# Nanobody design against a bacterial metallo-beta-lactamase domain-containing protein

Target sequence: MEGHDLVIIDAGHTDTAVSTCLYVPSAGLLVGGDVVYNGIHVYLGETDLRTRRDWIETLDRIESLSPTAVVAGHKKPDNQDAPGIIAETRQYLRDFDELNRSTSTAHELYEAMLARHPDRANPGSLWEASNAVKKQP

Starting nanobody, numbered sequentially along the chain: EVQLVESGGGLVQAGGSLRLSCAASGSISSALAIGWYRQAPGKQRVVVASITSGGTTNYSNSVKGRFTISRDNAKNTVYLQMNSLKPEDTAVYYCWLISRSMKSYWGQGTQVTVSS

Structure prediction before any mutation:
């Protein structure tokens, strides 16, 4: 980071709070913080349809920078810092919106997301998110 | 760093009751949620119940109406009261906590065996 240009990207509301990314153009490095998840179930319990759409727009924007490495704030210890986690995070959000619409209960949403994303860790984040979202008006 | 220690498992006849306890090594008020998963022989670990820091309780469909989760913040302890136990409830029960930073912690597990 020393002596390199740094670009701060305001990511808005993502999982729990206002988030920022740090992009280092000279290294092709995106430090995604809470904006990207790497192999971990995404916590969506403090989100709604609008904030999830805004989150997807942010993911589209950072993907357009064509980073060569992406560091997630929430990551399986052995996973690579692959740029593909931007697209994986976006797809997770889309699946959550789809399955939330097509399921009636939190338990159904939880199980459907587990089936769609069987290799992600930390299923408790999904359990809490599923219960929180199904309680929204 | 949080450590979770379960107790209260054992052998019980169908229709009986058990109360599981989970003691945490730190304040549970800083957690997003704490609760229980279980794993039956040869099966995946599945959710049983959770309770949020704000006191909201959530149950899997298979235990709703039979199990009750509660907590004592002063003791940093969560309880699972299990009534009307069935052989299908036989499993290792794991205490589980998710922090607000999305870190997950697991206990060592306690065996519950429900005989017919």
């Amino acid at each position: 980071m020393e002596g390199h240009d740094l670009v701060i990207i305001d990511a808005g509301h993502t999982d729990t709070a206002v988030s920022t990314c740090l992009y280092v153009p000279s290294a092709g490095l995106l430090v995604g913080g809470d904006v990207v998840y790497n192999g971990i179930h995404v916590y969506l319990g403090e989100t709604d349809l609008r904030t999830r759409r805004d989150w997807i727009e942010t993911l589209d924007r950072i993907e357009s920078l064509s980073p060569t490495a992406v560091v997630a704030g929430h990551k399986k210890p052995d996973n690579q810092d692959a740029p593909g986690i931007i697209a994986e995070t976006r797809q997770y959000l889309r699946d959550f919106d789809e399955l939330n619409r097509s399921t009636s209960t939190a338990h159904e949403l939880y199980e459907a997301m587990l089936a769609r994303h069987p290799d992600r860790a930390n299923p408790g984040s999904l359990w809490e998110a599923s219960n929180a979202v199904k309680k929204q008006p | 760093e949080v450590q979770l220690v379960e107790s209260g498992g054992g052998l019980v006849q169908a229709g009986g009751s058990l109360r599981l306890s989970c003691a945490a090594s730190g304040s549970i008020s800083s957690a997003l949620a704490i609760g229980w998963y279980r794993q039956a022989p040869g099966k995946q670990r599945v959710v049983v119940a959770s309770i949020t820091s704000g006191g909201t309780t959530n149950y899997s469909n298979s235990v709703k109406g039979r199990f009750t989760i509660s907590r004592d913040n002063a003791k940093n302890t969560v309880y699972l009261q299990m009534n009307s136990l069935k052989p299908e409830d036989t499993a290792v029960y794991y205490c589980w906590l998710i922090s607000r930073s999305m870190k997950s912690y697991w206990g060592q597990g306690t065996q519950v065996t429900v005989s017919s």

All structures and binding outcomes here come from computation rather than measurement.

## Candidate 1

Problem: What does Ser104Leu, in the nanobody's CDR3, do to the starting design?

Solution: It is predicted to be neutral. Ser104 hydrogen-bonds to target Asn122, which a leucine side chain cannot do. The nanobody adopts a different pose, with Leu104 against target Leu6. The starting design remains the running best.

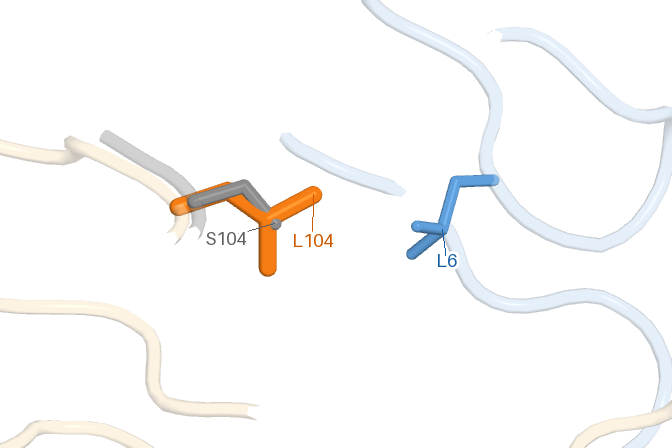
Ser104Leu near target Leu6 in the new pose, with the old side chain gray, the new one orange and target residues blue. Throughout, dashed lines are the polar contacts of just the one model drawn; the text counts only contacts that most of the models share.

## Candidate 2

Problem: How does Leu32Val/Ser50Glu, spanning CDR1 and CDR2, compare?

Solution: It ranks far lower and has no reliable pose. Leu32 rests against target Tyr43, while Ser50 hydrogen-bonds to target Trp127 and Glu128. Valine may fall short, or glutamate may repel Glu128; the pair cannot separate these possibilities.

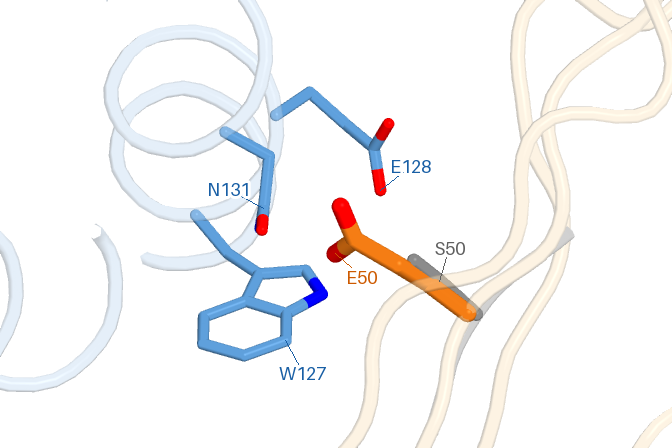
Ser50Glu overlaid on the earlier pose, beside target Trp127, Glu128 and Asn131.

## Candidate 3

Problem: What follows from Leu32Asn/Ser104Thr, in CDR1 and CDR3?

Solution: The modelled interface deteriorates sharply, leaving the placement uncertain. Asparagine offers less nonpolar surface to target Tyr43, and threonine adds a branch beside target Asn122. Either could be responsible.

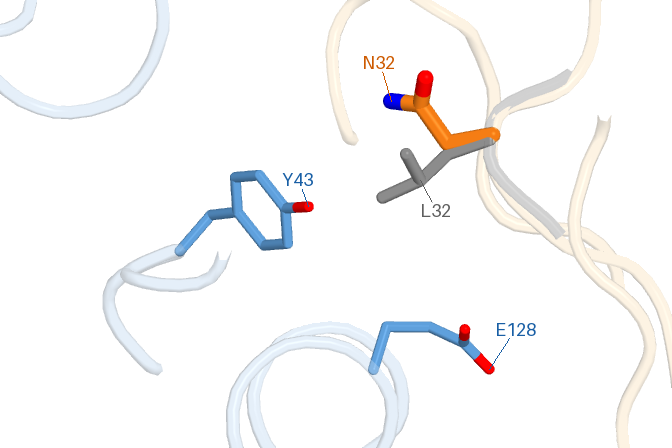
Leu32Asn overlaid on the earlier pose, near target Tyr43 and Glu128.

## Candidate 4

Problem: What happens with Ser50Asn alone?

Solution: The calculation strongly disfavors it and settles on no dependable pose. Asparagine can form hydrogen bonds, but those to target Trp127 and Glu128 probably require the size and geometry of serine's hydroxyl.

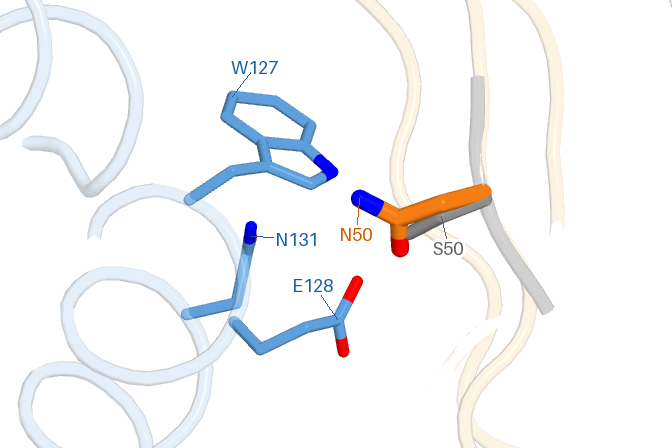
Ser50Asn overlaid on the earlier pose, beside target Trp127, Glu128 and Asn131.

## Candidate 5

Problem: How does Ala33Arg/Ile98Tyr, in CDR1 and CDR3, fare?

Solution: It scores far below the running best, with no trustworthy pose. Ala33 sits against target Glu128, and Ile98 grazes target Asn122 and Ser125. Arginine could complement the glutamate's charge, but either larger side chain may crowd the site.

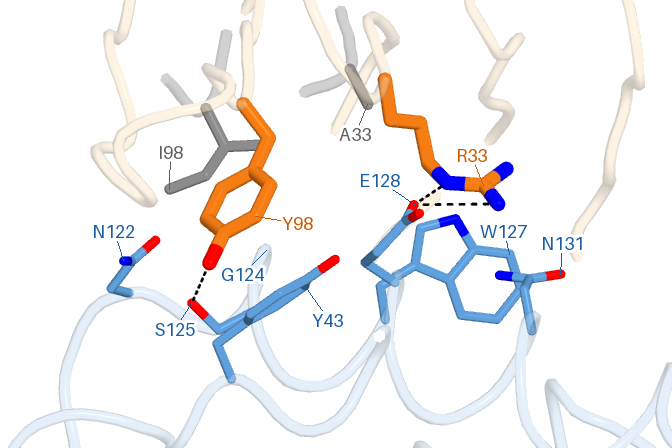
Ala33Arg/Ile98Tyr with target Tyr43, Asn122, Ser125 and Glu128.

## Candidate 6

Problem: What is the effect of Arg100Lys in CDR3?

Solution: It ranks lower, and its pose is uncertain. Arg100 only brushes target Glu46, and lysine keeps the positive charge, so the contacts do not explain the decline.

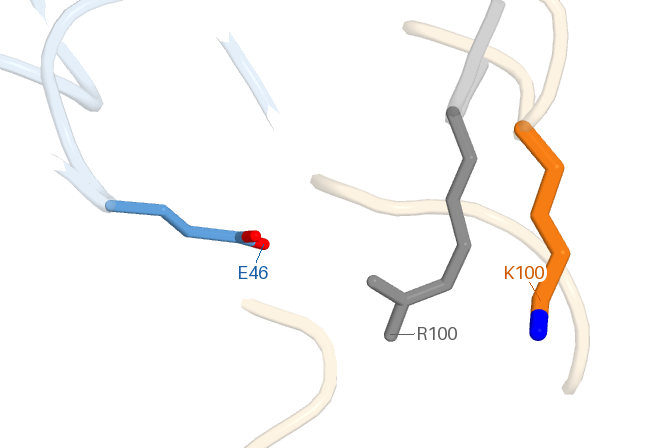
Arg100Lys overlaid on the earlier pose, near target Glu46.

## Candidate 7

Problem: Where does Trp96Lys, at the base of CDR3, rank?

Solution: It scores below the running best and cannot be placed reliably. Trp96 lies against target Gly124. Glycine leaves the backbone exposed, which probably suits a flat ring better than a flexible, charged chain.

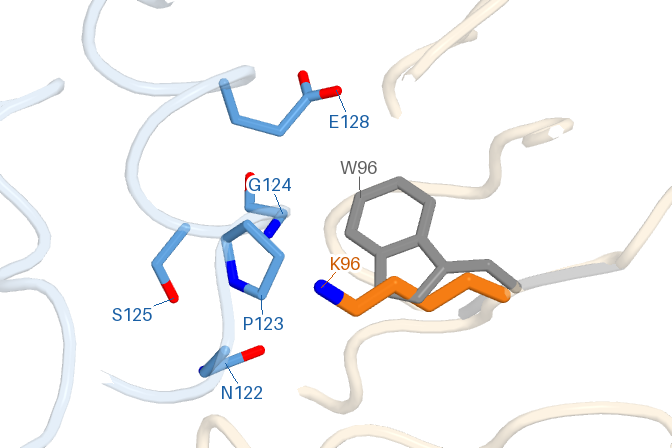
Trp96Lys overlaid on the earlier pose, near target Pro123, Gly124 and Ser125.

## Candidate 8

Problem: What does Asn58Arg do in CDR2?

Solution: It is predicted to be strongly deleterious, with no convincing pose. Asn58 nestles against target Trp127 and Asn131 and hydrogen-bonds to target Lys135. Arginine may be too long, and it brings a positive charge toward that lysine.

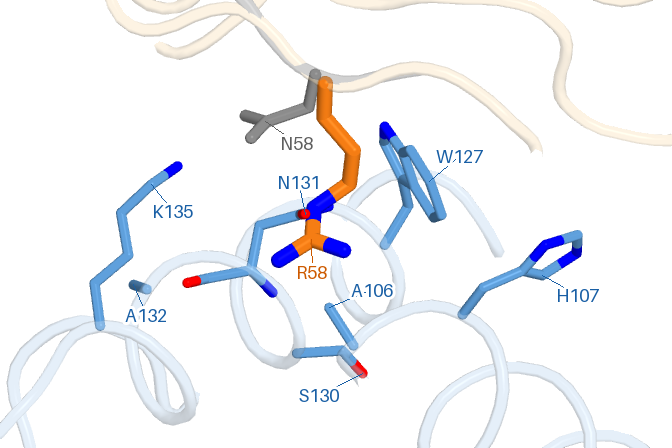
Asn58Arg overlaid on the earlier pose, among target Trp127, Asn131 and Lys135.

## Candidate 9

Problem: How does the CDR2 pair Ser50Asp/Tyr59Leu compare?

Solution: It ranks far lower and lacks a dependable pose. Tyr59 only skims target Trp127, whereas aspartate replaces the hydrogen-bonding Ser50 with an acid beside target Glu128. That makes position 50 the likelier cause, though it is not isolated.

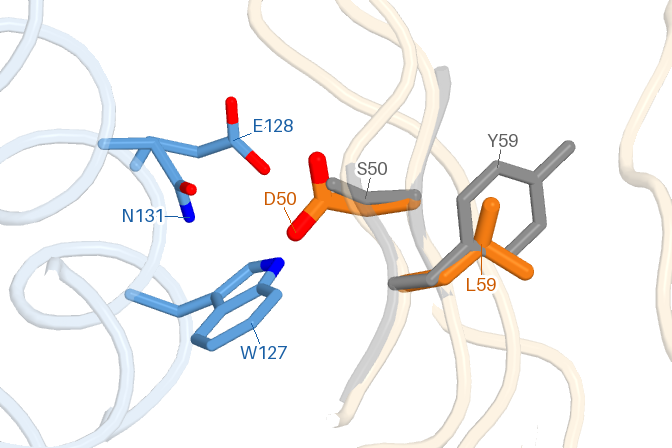
Ser50Asp/Tyr59Leu overlaid on the earlier pose, near target Trp127, Glu128 and Asn131.

## Candidate 10

Problem: What follows from Arg100Glu?

Solution: The modelled interface deteriorates greatly, and no clear pose emerges. Repulsion from target Glu46 may contribute. Since lysine also ranks lower here, charge alone cannot explain the preference for arginine.

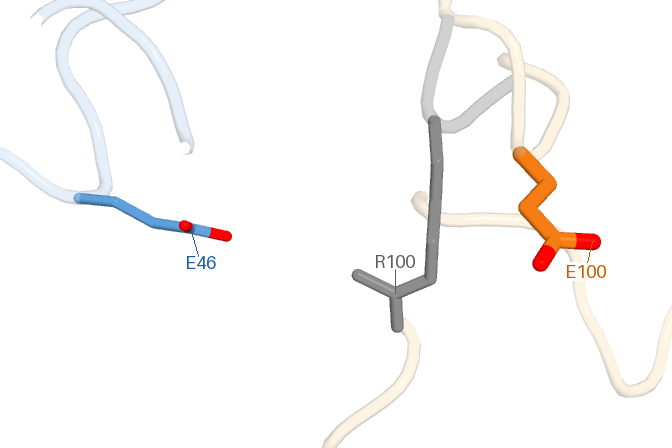
Arg100Glu overlaid on the earlier pose, near target Glu46.

## Candidate 11

Problem: How does Ala33Glu fare in CDR1?

Solution: It is heavily disfavored by the calculation, and its placement is unresolved. A methyl group against target Glu128 becomes a larger group of like charge. Together with the arginine-containing pair, this suggests limited room at position 33.

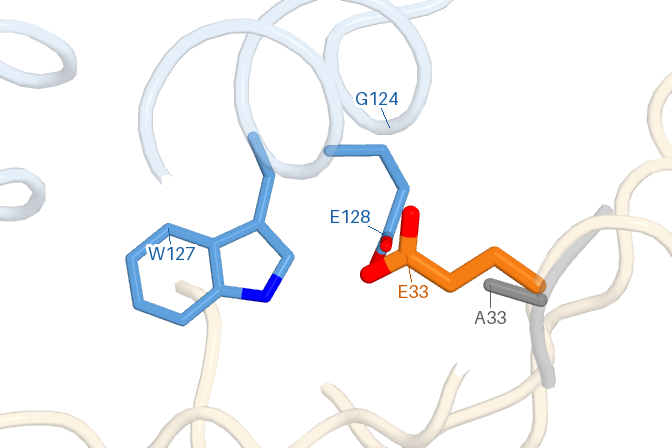
Ala33Glu overlaid on the earlier pose, beside target Gly124, Trp127 and Glu128.

## Candidate 12

Problem: What is the effect of Leu32Lys in CDR1?

Solution: It ranks far higher and becomes the running best. Lysine's hydrocarbon stem preserves the packing on target Tyr43, while its amine forms a salt bridge with target Glu46. Valine and asparagine offer neither that reach nor that charge.

Elsewhere, the nanobody's framework Tyr37 gains packing on target Gly124 and hydrogen bonds to the backbone of target Pro123 and Gly124. These gains apparently outweigh some losses: nanobody Asn61 drops its backbone hydrogen bond to target His107, and nanobody Met102 loses both packing on target His74 and a backbone hydrogen bond to target Asn122.

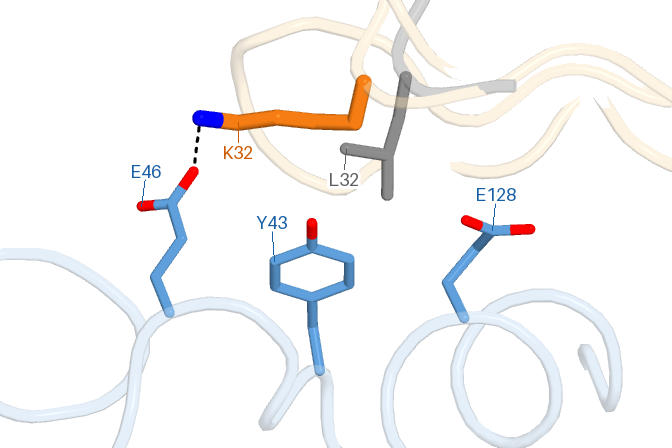
Leu32Lys with target Tyr43, Glu46 and Glu128.

## Candidate 13

Problem: With Lys32 in place, what does Asn58Asp/Tyr59His do in CDR2?

Solution: It scores far below the running best, without a reliable pose. Aspartate might pair with target Lys135, but the neutral amide may better suit packing on target Trp127 and Asn131. The replacement of Tyr59, at the edge of Trp127, could also matter.

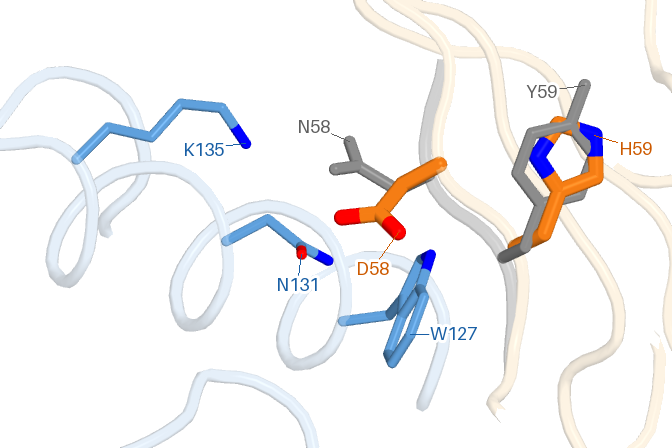
Asn58Asp/Tyr59His overlaid on the earlier pose, near target Trp127, Asn131 and Lys135.

## Candidate 14

Problem: How does the CDR3 pair Ile98Leu/Ser104Gly compare?

Solution: The modelled interface improves, and both mutations are carried forward. Ile98 by now packs against target Tyr43 and Glu128; leucine keeps both and adds target Ser125. Glycine gives up most of serine's packing on target Asn122.

Meanwhile, nanobody Trp96 and the Met102 backbone gain hydrogen bonds to that asparagine, and framework Trp106 meets target Pro123. The loop may settle more closely, but neither mutation can be credited alone.

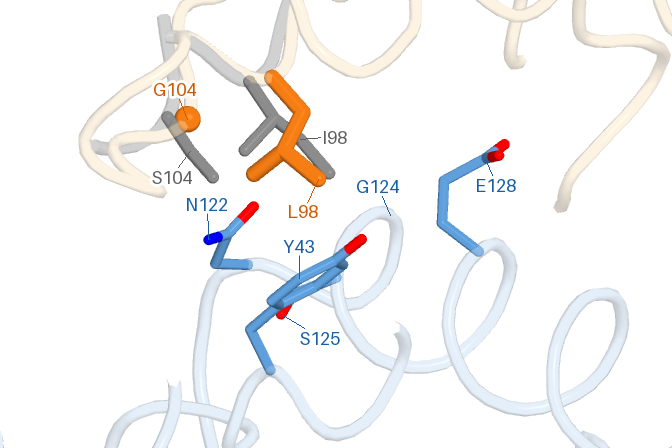
Ile98Leu/Ser104Gly with target Tyr43, Asn122, Ser125 and Glu128.

## Candidate 15

Problem: What happens with Thr52Val/Thr56Ser in CDR2?

Solution: The pair ranks lower and is dropped. Before and after, position 52 just grazes target Glu128, and position 56 target Lys135. However, nanobody Tyr37 loses its packing on target Pro123 and Gly124 and its hydrogen bond to the Pro123 backbone, suggesting an indirect shift.

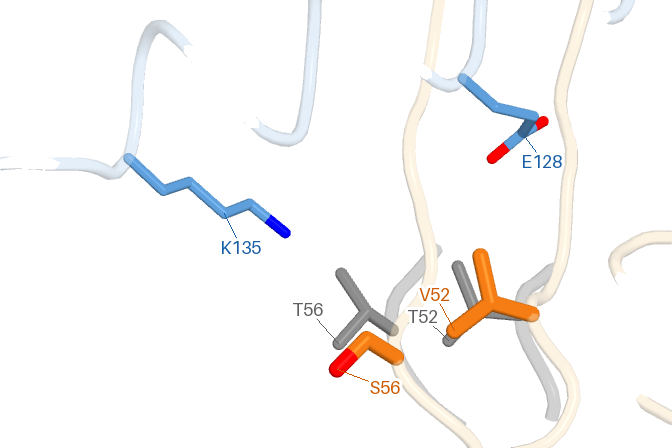
Thr52Val/Thr56Ser near target Glu128 and Lys135.

## Candidate 16

Problem: Where does Met102Lys, in CDR3, rank?

Solution: It scores above the running best and takes its place. Methionine lies against target Asp15, Thr16 and Tyr43. Lysine keeps the Tyr43 contact and the backbone hydrogen bond to target Asn122, adding packing on target His74 and salt bridges to target Asp15 and Asp34. A long, positive side chain appears to suit this acidic site.

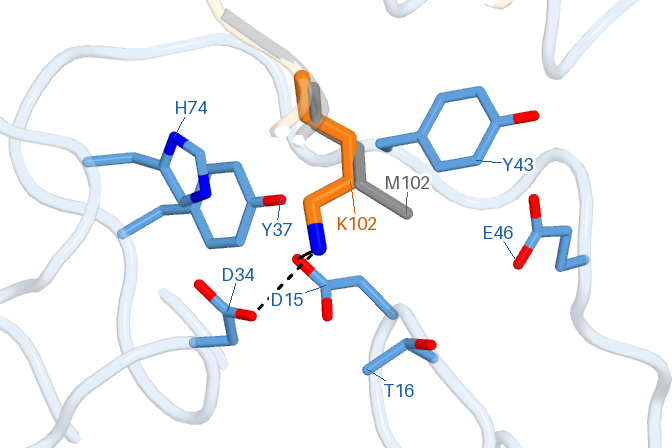
Met102Lys with target Asp15, Asp34, Tyr43 and His74.

## Candidate 17

Problem: What does Ser50Gly do in CDR2?

Solution: It is predicted to be highly deleterious, and the pose becomes uncertain. Glycine removes the hydroxyl that bonds to target Trp127 and Glu128. Larger replacements also rank far lower, so both small size and hydrogen bonding seem necessary.

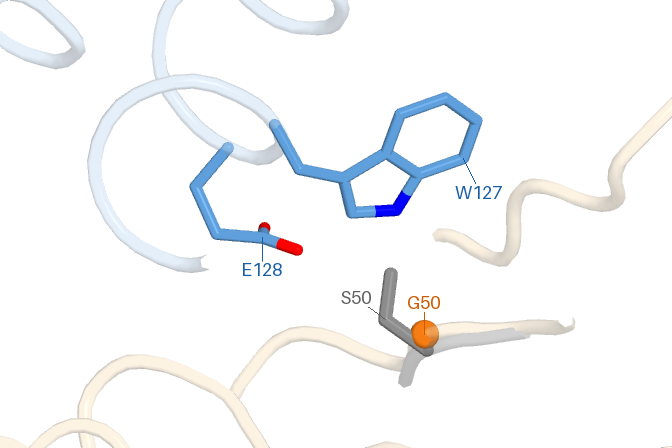
Ser50Gly overlaid on the earlier pose, beside target Trp127 and Glu128.

## Candidate 18

Problem: How does Gly104Tyr fare in CDR3?

Solution: It ranks far lower and is not kept. Where glycine scarcely reaches target Asn122, tyrosine packs against it and target Gly124, also hydrogen-bonding to the Gly124 backbone. Despite further gains at nanobody Val47, Trp96 and Lys102, nanobody Tyr37 loses its hydrogen bonds to target Tyr110, Pro123 and Gly124. The new ring probably competes with this framework anchor.

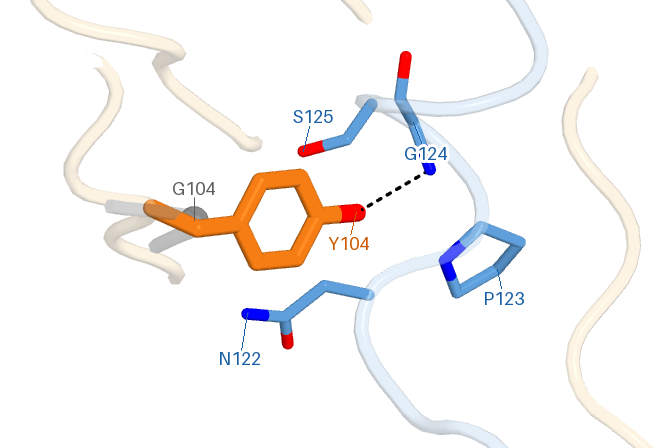
Gly104Tyr with target Asn122, Pro123, Gly124 and Ser125.

## What this target wants

The overall best is candidate 16, carrying Leu32Lys/Ile98Leu/Met102Lys/Ser104Gly. It ranks far above the starting design, and its interface is predicted with confidence.

Final sequence: EVQLVESGGGLVQAGGSLRLSCAASGSISSAKAIGWYRQAPGKQRVVVASITSGGTTNYSNSVKGRFTISRDNAKNTVYLQMNSLKPEDTAVYYCWLLSRSKKGYWGQGTQVTVSS

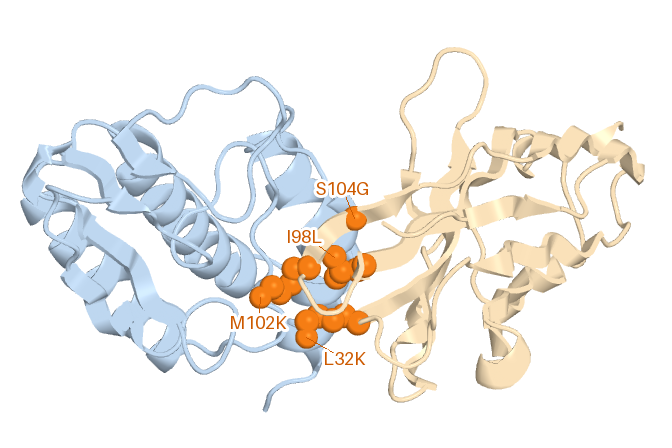
The final complex, with the target pale blue, the nanobody pale orange and the changed side chains as orange spheres.

The predictions favor long, positive side chains where the nanobody reaches acidic target loops: Lys32 for Glu46, and Lys102 for Asp15 and Asp34, both also packing on target Tyr43. They favor keeping Arg100 too, for less clear reasons.

Along the target helix bearing Trp127 and Glu128, they favor compact nanobody residues: a small Ala33, the hydroxyl of Ser50 and the neutral amide of Asn58. Aromatic Trp96 covers target Gly124, and Leu98 with Gly104 is preferred as a pair.

The framework contributes as well. Nanobody Tyr37 hydrogen-bonds to target Tyr110 and the Pro123 and Gly124 backbone, while nanobody Val47, Asn61 and Trp106 contact target Trp127, His107 and Pro123, respectively.

The calculations argue against replacing Ser50, placing acids near target Glu46 or Glu128, adding bulk at nanobody positions 33 or 58, and gaining contacts at position 104 at the expense of the nanobody's Tyr37 hydrogen bonds.